# Designing a minibinder against acylphosphatase

The target is acylphosphatase from Virgibacillus.

Target sequence: MITNIMVSGIVQGVGFRYATKQRAEVLNLKGYATNNADGTVSIRVDGENEQIQRFITEITNNPTQFGRVDHIDVSTINTKEDYHGFSIK

Starting binder sequence: SEVEGYERILEKFVRFYFARGGRVSDSVIRRFMEAQLRKFLGRPPTEEEVELFEDDFRNLVRRLKRERAQQ

Folding the sequences together gives this model.
């Protein structure tokens, strides 16, 4: 099971994906982050449940100085994808 | 923090870009990015790191141009 997160706000062009990757790596989480055409950011993460919950909290509280998180949508996806680190797509 | 450092570099680049009226070639911007990221990271940046920063820079420029047009 993979955790799927969609983040709305001022989250593109503010280092949000960089911050997301830094937090994911510190927490030993795999997956990716990508900008969507509508200005949101999509994130997929896999790893230990405790670390995923900590990651979600940190993202919700906005890991950037100049961005703004307005809304976060968290769901679980049943997929066979296997991630080998945390990348930016 | 590392995020603060990253954001400061982005701001520095935006100032550089607009100070030249947006008349900076892509190759000059790319070379300057690589130099600044190297200083920030303490090592040569990876291609992924440069591409991420460049994409953030372009998105920031686009947003700032939009905001200025609304004033």
């Amino acid at each position: 099971m993979i955790t799927n997160i969609m983040v709305s706000g001022i989250v593109q062009g503010v280092g949000f994906r960089y911050a997301t990757k830094q937090r994911a790596e510190v927490l030993n989480l795999k997956g990716y982050a990508t900008n969507n055409a509508d200005g949101t950011v999509s994130i997929r993460v896999d790893g230990e449940n405790e670390q995923i919950q900590r990651f979600i909290t940190e993202i919700t509280n906005n890991p950037t100085q100049f961005g703004r998180v307005d809304h976060i949508d968290v769901s679980t996806i049943n997929t066979k994808e296997d991630y080998h680190g945390f990348s930016i797509k | 923090s590392e995020v603060e450092g990253y954001e400061r570099i982005l701001e520095k680049f935006v100032r550089f870009y607009f100070a030249r009226g947006g008349r900076v070639s892509d190759s000059v911007i790319r070379r300057f990015m690589e130099a600044q990221l190297r200083k920030f990271l303490g090592r040569p940046p990876t291609e992924e790191e440069v591409e991420l920063f460049e994409d953030d820079f372009r998105n920031l420029v686009r947003r700032l141009k939009r905001e200025r047009a609304q004033q």

All structures and binding effects here are predictions from computer-generated interfaces, not measurements.

## Tyr6→Phe

What does Tyr6→Phe do in the binder's first helix? Predicted affinity decreases sharply. Tyr6 rests against the target's Gly15 and Tyr18, while the variant cannot be placed reliably. Only a hydroxyl is removed, so that group may matter, though the contacts do not show why.

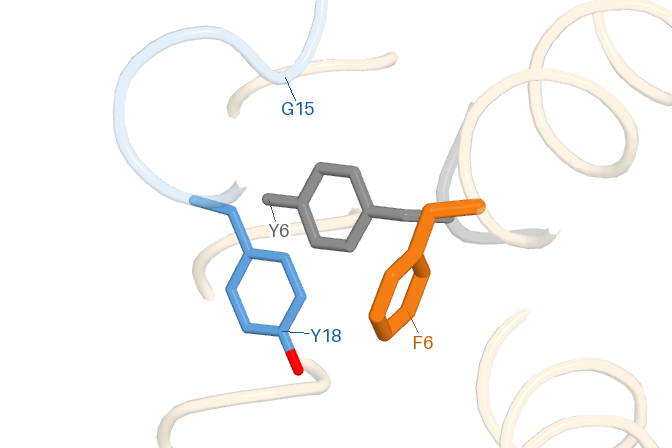
Tyr6→Phe beside target Gly15 and Tyr18, with the old side chain gray, the new one orange and target residues blue. The close-ups each come from a single predicted structure, whose polar contacts are dashed; the discussion ignores those that don't recur across predictions.

## Glu2→Ile

How does Glu2→Ile fare near the start of that helix? It is a much poorer predicted binder. Glu2 grazes target Tyr18 and Gln22, Ile2 grazes only Gln22, and binder Glu4 loses its packing against target Gln65. These small changes hardly explain so large a drop.

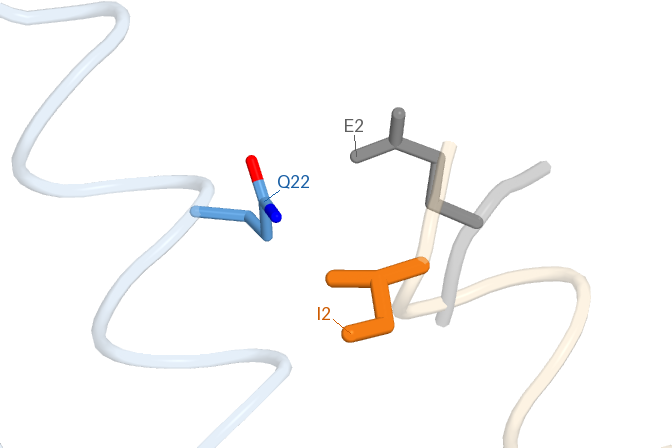
Glu2→Ile near target Gln22, with the old binder overlaid on the new pose.

## Glu11→Ile

And Glu11→Ile, farther along the helix? This mutation is predicted to stabilize the complex, and the variant becomes the incumbent, the best design so far. Both side chains only brush target Phe66, but a hydrocarbon plausibly suits that aromatic neighbor better than a charge does.

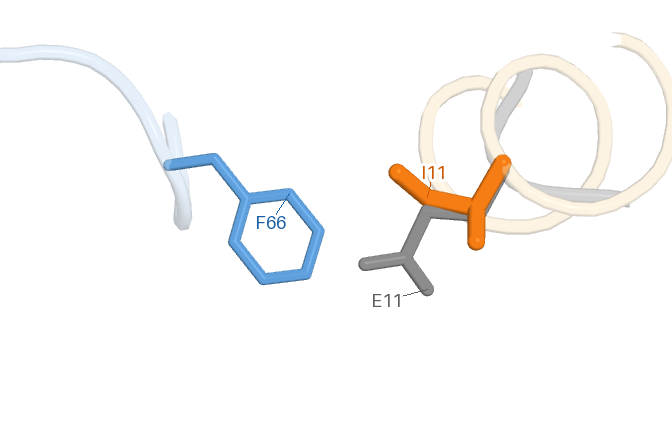
Glu11→Ile beside target Phe66.

## Asn59→Ile

What follows from Asn59→Ile in the third helix? Predicted affinity increases, and Ile59 is carried forward. Asn59 lies against target Gln12, whereas isoleucine also covers Gly13, although binder Leu60 loses its packing there. Glycine leaves the loop's backbone accessible, which may favor a close-fitting nonpolar side chain.

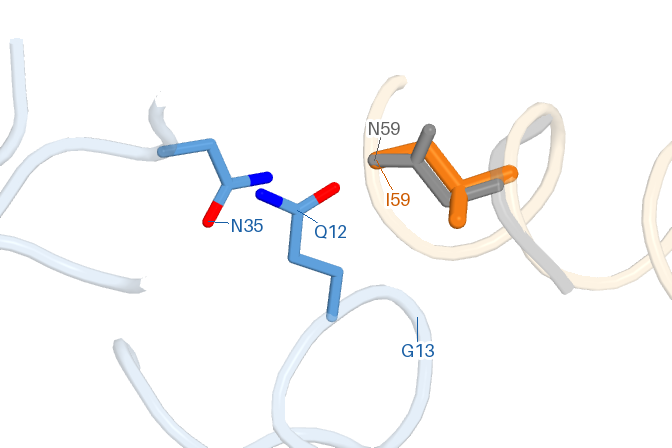
Asn59→Ile with target Gln12, Gly13 and Asn35.

## Glu7→Ser

Where does Glu7→Ser leave the first helix? The result is a poorer predicted binder than the incumbent. Glu7 lies along target Thr64, Gln65 and Phe66 and hydrogen-bonds to the Gln65 backbone. Serine keeps only the Phe66 contact, probably because it is too short to cover this loop.

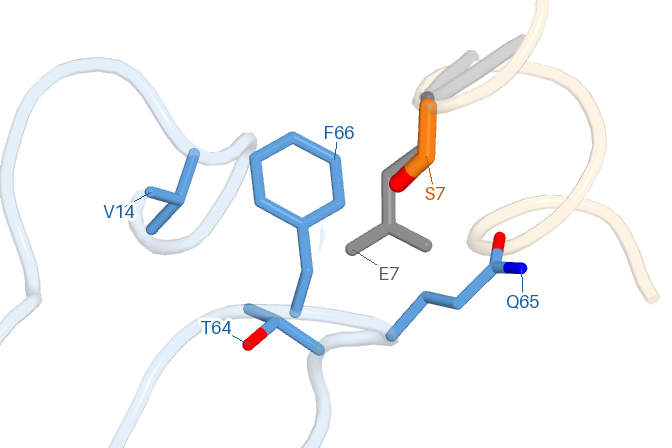
Glu7→Ser with target Val14, Thr64, Gln65 and Phe66.

## Glu2→Pro, Phe13→Val, Met33→Ile and Leu60→Phe

What happens when Glu2→Pro, Phe13→Val, Met33→Ile and Leu60→Phe arrive together? They make a better predicted binder, and all four enter the incumbent. Pro2 settles against target Tyr18 and Gln22, which glutamate only skimmed. Phe60 presses on target Gly13 and Phe66, where leucine just grazed Gly13. Binder positions 13 and 33 make no lasting target contact before or after.

Meanwhile, binder Phe40 loses its packing on target Tyr18, and binder Glu48 loses a salt bridge to target Lys21 and contact with Ile88. The new ring packing may outweigh these losses, but no single mutation can be credited.

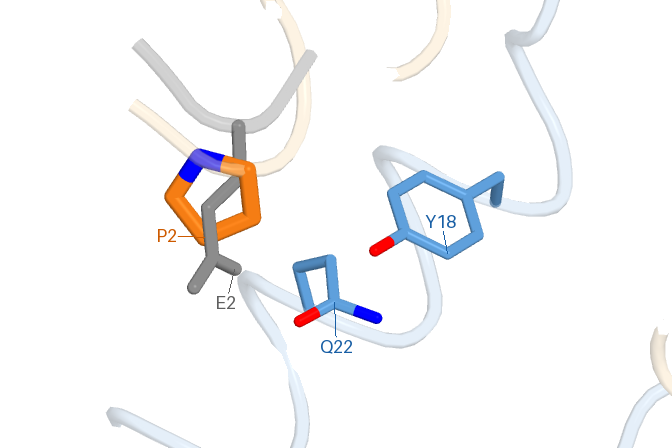
Glu2→Pro beside target Tyr18 and Gln22.

## Asp56→Leu

What is the effect of Asp56→Leu in the third helix? It is predicted to destabilize the complex severely. Asp56 sits against target Gly13 and forms a salt bridge with Arg17, while the leucine variant has no dependable binding arrangement. Leucine is similar in size, but cannot pair with the arginine's positive charge.

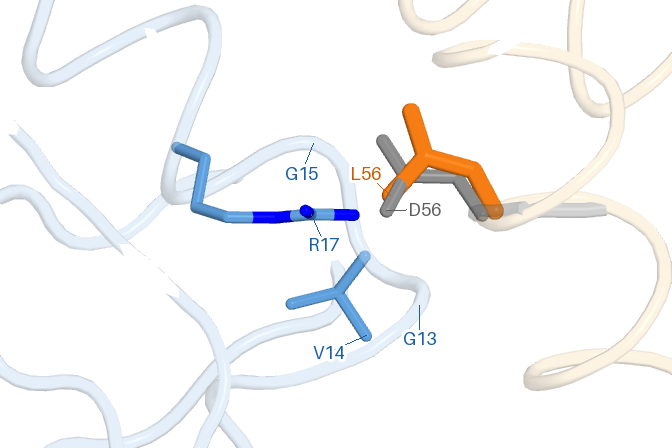
Asp56→Leu overlaid on the earlier pose, with target Gly13, Val14, Gly15 and Arg17.

## Leu10→Val

How about Leu10→Val in the first helix? Predicted affinity decreases. Leu10 meets target Val14 in a hydrophobic contact, whereas Val10 has no persistent partner on the target. Being one carbon shorter, it apparently cannot span the gap.

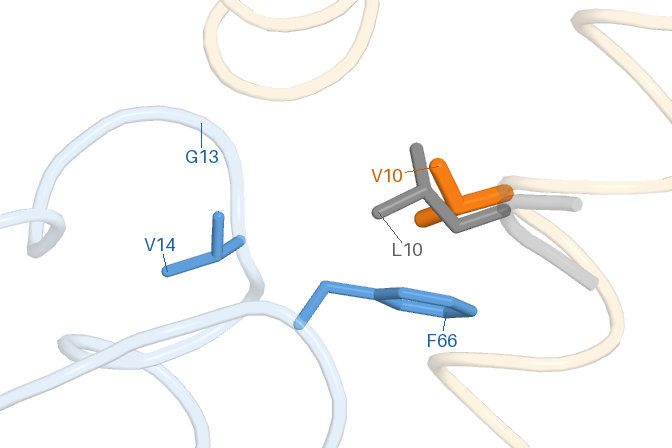
Leu10→Val with target Gly13, Val14 and Phe66.

## Pro2→Ile, Val3→Asp, Glu7→Asp and Leu52→Gln

What comes of combining Pro2→Ile, Val3→Asp, Glu7→Asp and Leu52→Gln? This round yields a far poorer predicted binder. Binder position 2 lets go of target Tyr18 and Gln22, and position 3 of Ala19. Asp7 preserves glutamate's contacts with target Gln65 and Phe66. In the third helix, Gln52 still meets target Ile88 and adds a hydrogen bond to its backbone, but gives up leucine's packing on Arg17 and Tyr18.

New contacts from binder Phe40 to target Tyr18 and binder Phe60 to target Val14 do not make up the difference. Lost coverage of the target helix is a plausible cause, though the mutations' effects cannot be separated.

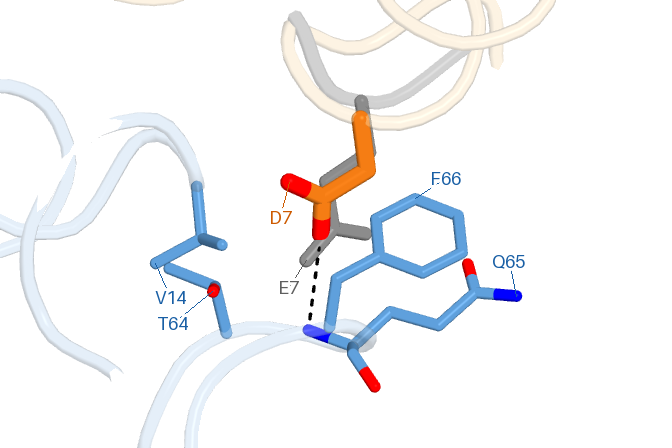
Glu7→Asp with target Val14, Thr64, Gln65 and Phe66.

## Asp55→Trp

What does Asp55→Trp bring to the third helix? The complex is predicted to be less stable. Asp55 forms a salt bridge with target Arg17, while tryptophan only skims Arg17 and Asn35. The bulky ring seems to sacrifice a polar interaction without finding a surface to cover.

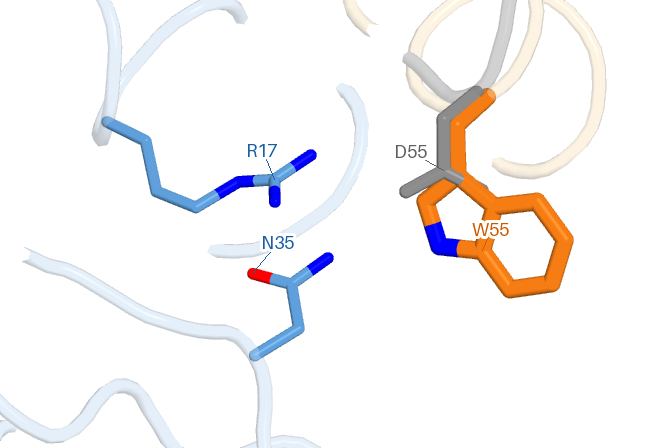
Asp55→Trp with target Arg17 and Asn35.

## Asp55→Ser

And Asp55→Ser at the same position? Predicted affinity is essentially unchanged, so the incumbent keeps Asp55. Serine replaces the salt bridge with a hydrogen bond to target Arg17. A small polar partner appears sufficient here, even without a charge.

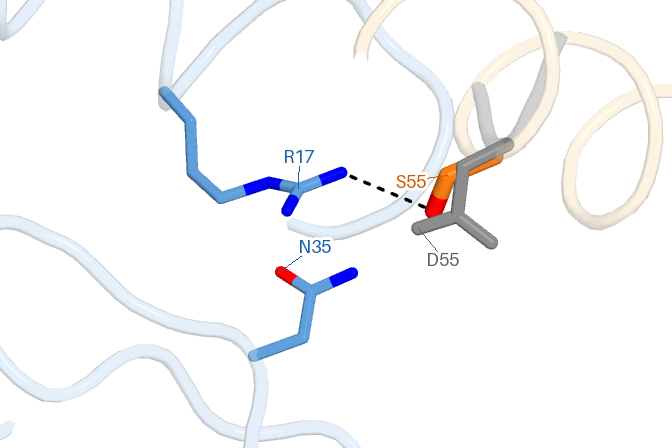
Asp55→Ser with target Arg17 and Asn35.

## Leu52→Ile

Does Leu52→Ile, a swap of isomers in the third helix, matter? The variant is about as good a predicted binder, and the incumbent stays. Leu52 touches target Arg17, Tyr18 and Ile88, but isoleucine retains only Ile88. Compensation may come from binder Phe40, which now reaches target Tyr18, and binder Arg63, which now meets target Ile10.

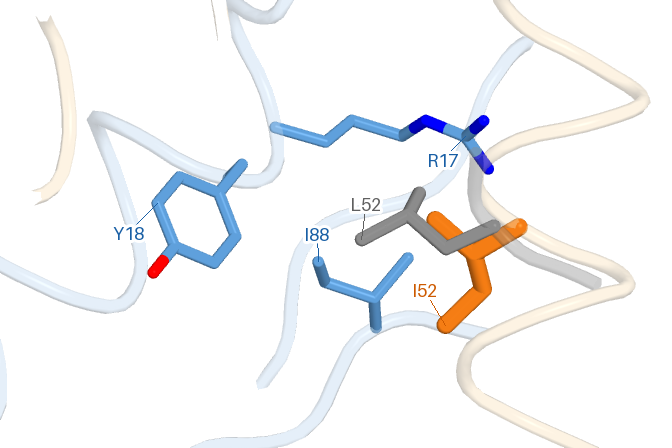
Leu52→Ile with target Arg17, Tyr18 and Ile88.

## Tyr6→Met, Leu10→Ser, Phe40→Trp and Arg63→Leu

How does the binder respond to Tyr6→Met, Leu10→Ser, Phe40→Trp and Arg63→Leu? Predicted affinity falls steeply, and no trustworthy complex emerges. In the incumbent, Tyr6 covers target Gly15 and Tyr18, Leu10 meets Val14, Phe40 brushes Tyr18, and Arg63 hydrogen-bonds to the Gln12 backbone. Earlier rounds make positions 6 and 10 likely contributors, without proving either responsible here.

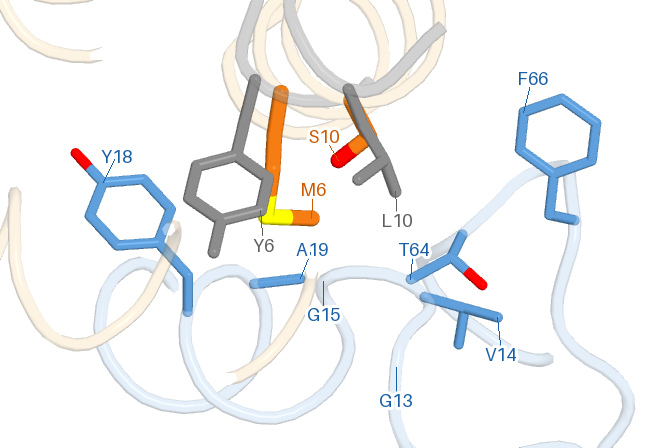
Tyr6→Met and Leu10→Ser with target residues including Val14, Gly15, Tyr18 and Phe66.

## Asp56→His

What about Asp56→His? It gives a much poorer predicted binder, whose position on the target is uncertain. Histidine is polar, but larger than aspartate and usually neutral, so it probably cannot reproduce the fit against target Gly13 and the salt bridge to Arg17.

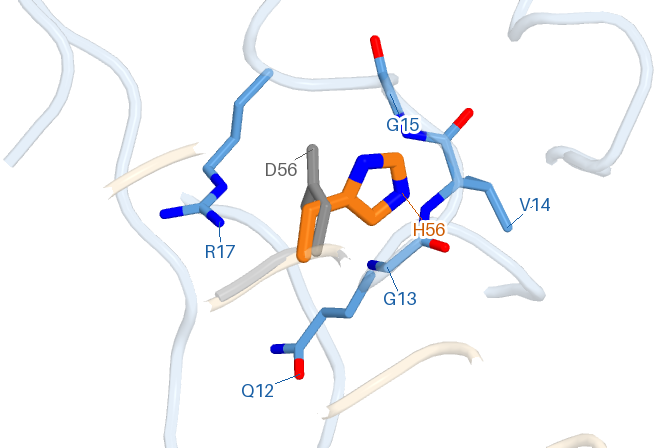
Asp56→His overlaid on the earlier pose, with target Gln12, Gly13, Val14, Gly15 and Arg17.

## Asp56→Gln

How does Asp56→Gln compare with the incumbent? The mutation is predicted to destabilize the complex greatly, leaving no convincing placement. Glutamine can hydrogen-bond, but is longer and uncharged. Together with leucine and histidine, it suggests that the site by target Gly13 and Arg17 favors a short, negatively charged side chain.

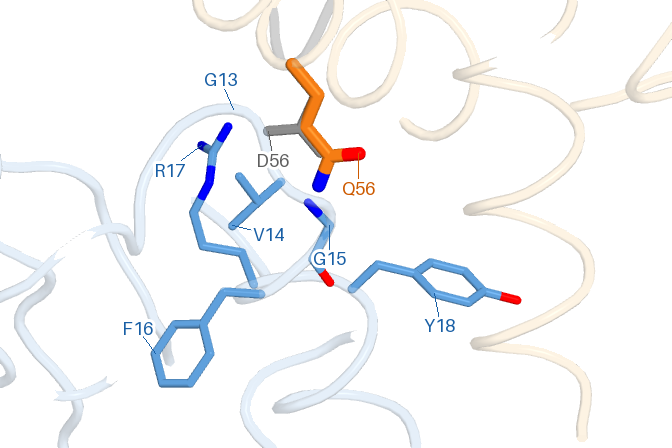
Asp56→Gln overlaid on the earlier pose, with the target stretch from Gly13 to Tyr18.

## Phe40→Leu

What changes with Phe40→Leu in the second helix? Predicted affinity holds about level, and Phe40 is retained. Either side chain makes only glancing contact with target Tyr18, so the aromatic ring seems to contribute little at this edge of the interface.

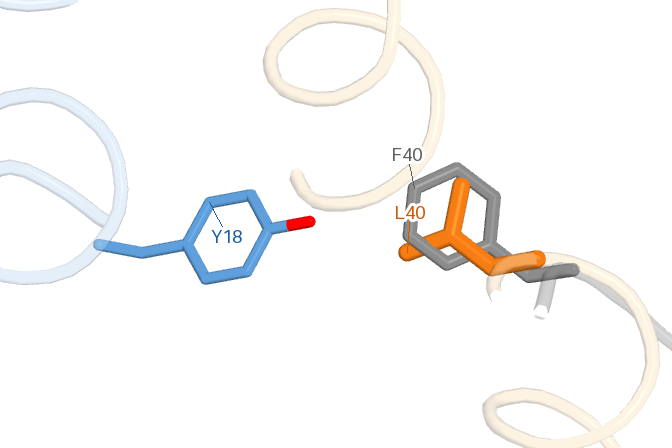
Phe40→Leu beside target Tyr18.

## Leu10→Tyr, Phe40→Val, Asp56→Trp and Ile59→Ser

What do Leu10→Tyr, Phe40→Val, Asp56→Trp and Ile59→Ser do together? Predicted affinity decreases drastically, and the binder docks differently. Tyr10 just grazes target Ile10, in place of leucine's contact with Val14. Trp56 lies against that same isoleucine, with the Gly13 contact and Arg17 salt bridge gone. Val40 and Ser59 have no stable target contacts, forfeiting the light touch on Tyr18 and the packing on Gln12 and Gly13. Losing Asp56 may be enough to explain the drop, but this round does not isolate it.

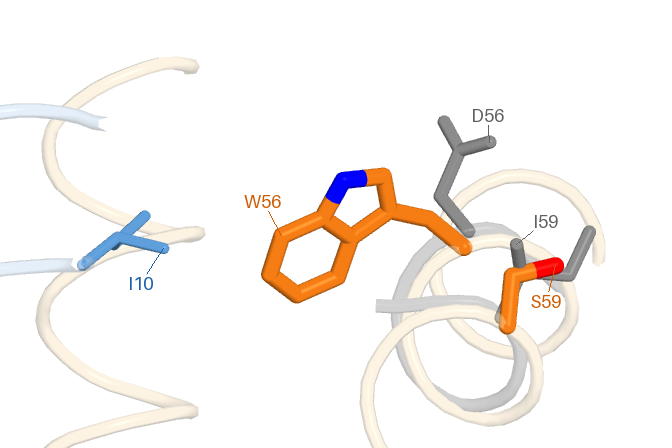
Asp56→Trp and Ile59→Ser near target Ile10, with the old binder overlaid on the new pose.

## Glu7→Leu

What does Glu7→Leu do in the first helix? It is predicted to leave the complex about as stable, and the incumbent keeps Glu7. Leucine maintains the packing on target Gln65 and Phe66 without the backbone hydrogen bond, while binder Leu10 loses contact with target Val14. Set beside serine, this suggests that covering the loop matters more than charge or hydrogen bonding.

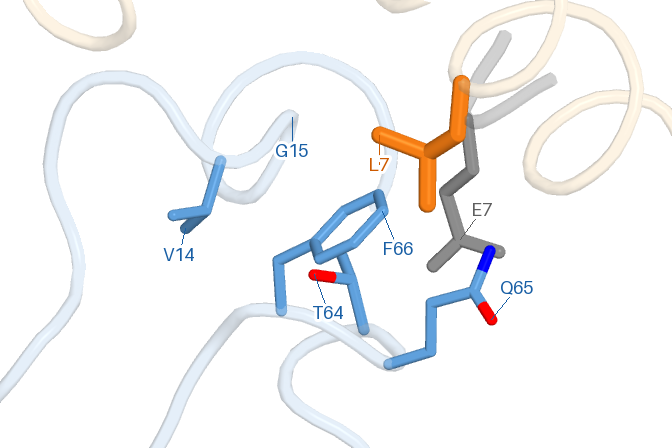
Glu7→Leu with target Val14, Gly15, Thr64, Gln65 and Phe66.

## The resulting design and what the target favors

The best design carries Glu2→Pro, Glu11→Ile, Phe13→Val, Met33→Ile, Asn59→Ile and Leu60→Phe. It is a far better predicted binder than the starting design, and its interface is modelled with confidence.

Final binder sequence: SPVEGYERILIKVVRFYFARGGRVSDSVIRRFIEAQLRKFLGRPPTEEEVELFEDDFRIFVRRLKRERAQQ

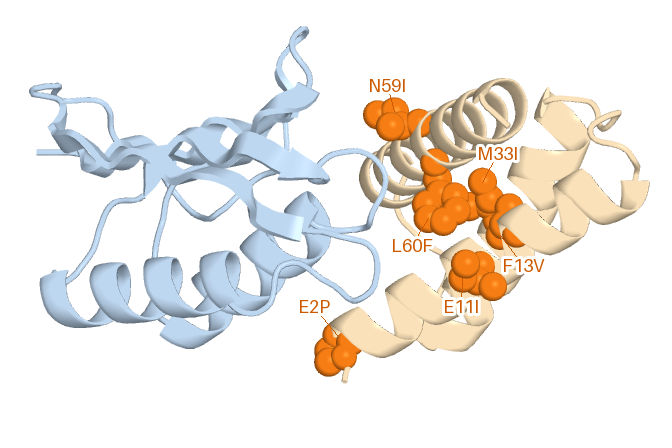
The final complex, with the target pale blue, the binder pale orange and side chains that differ from the start as orange spheres.

The binder's first and third helices carry the interface. The predictions most strongly favor Tyr6 against target Gly15 and Tyr18, and Asp56 against target Gly13 and Arg17. Binder position 55 also faces Arg17, but accepts either aspartate or serine.

Around these, the predictions favor nonpolar side chains that reach their partners: Leu10 on target Val14, Ile11 on Phe66, and Ile59 on Gln12 and Gly13. Position 7 needs enough bulk to cover Gln65 and Phe66, and position 52 takes leucine or isoleucine against Ile88. Pro2 on the target helix and Phe60 on Gly13 and Phe66 are supported only as part of a group. Val3 on target Ala19 and Arg63 on the Gln12 backbone complete the interface, though neither is tested alone.

The predictions argue against replacing Tyr6 or Asp56, shortening Leu10, shrinking position 7 to serine, and placing isoleucine at 2 or tryptophan at 55.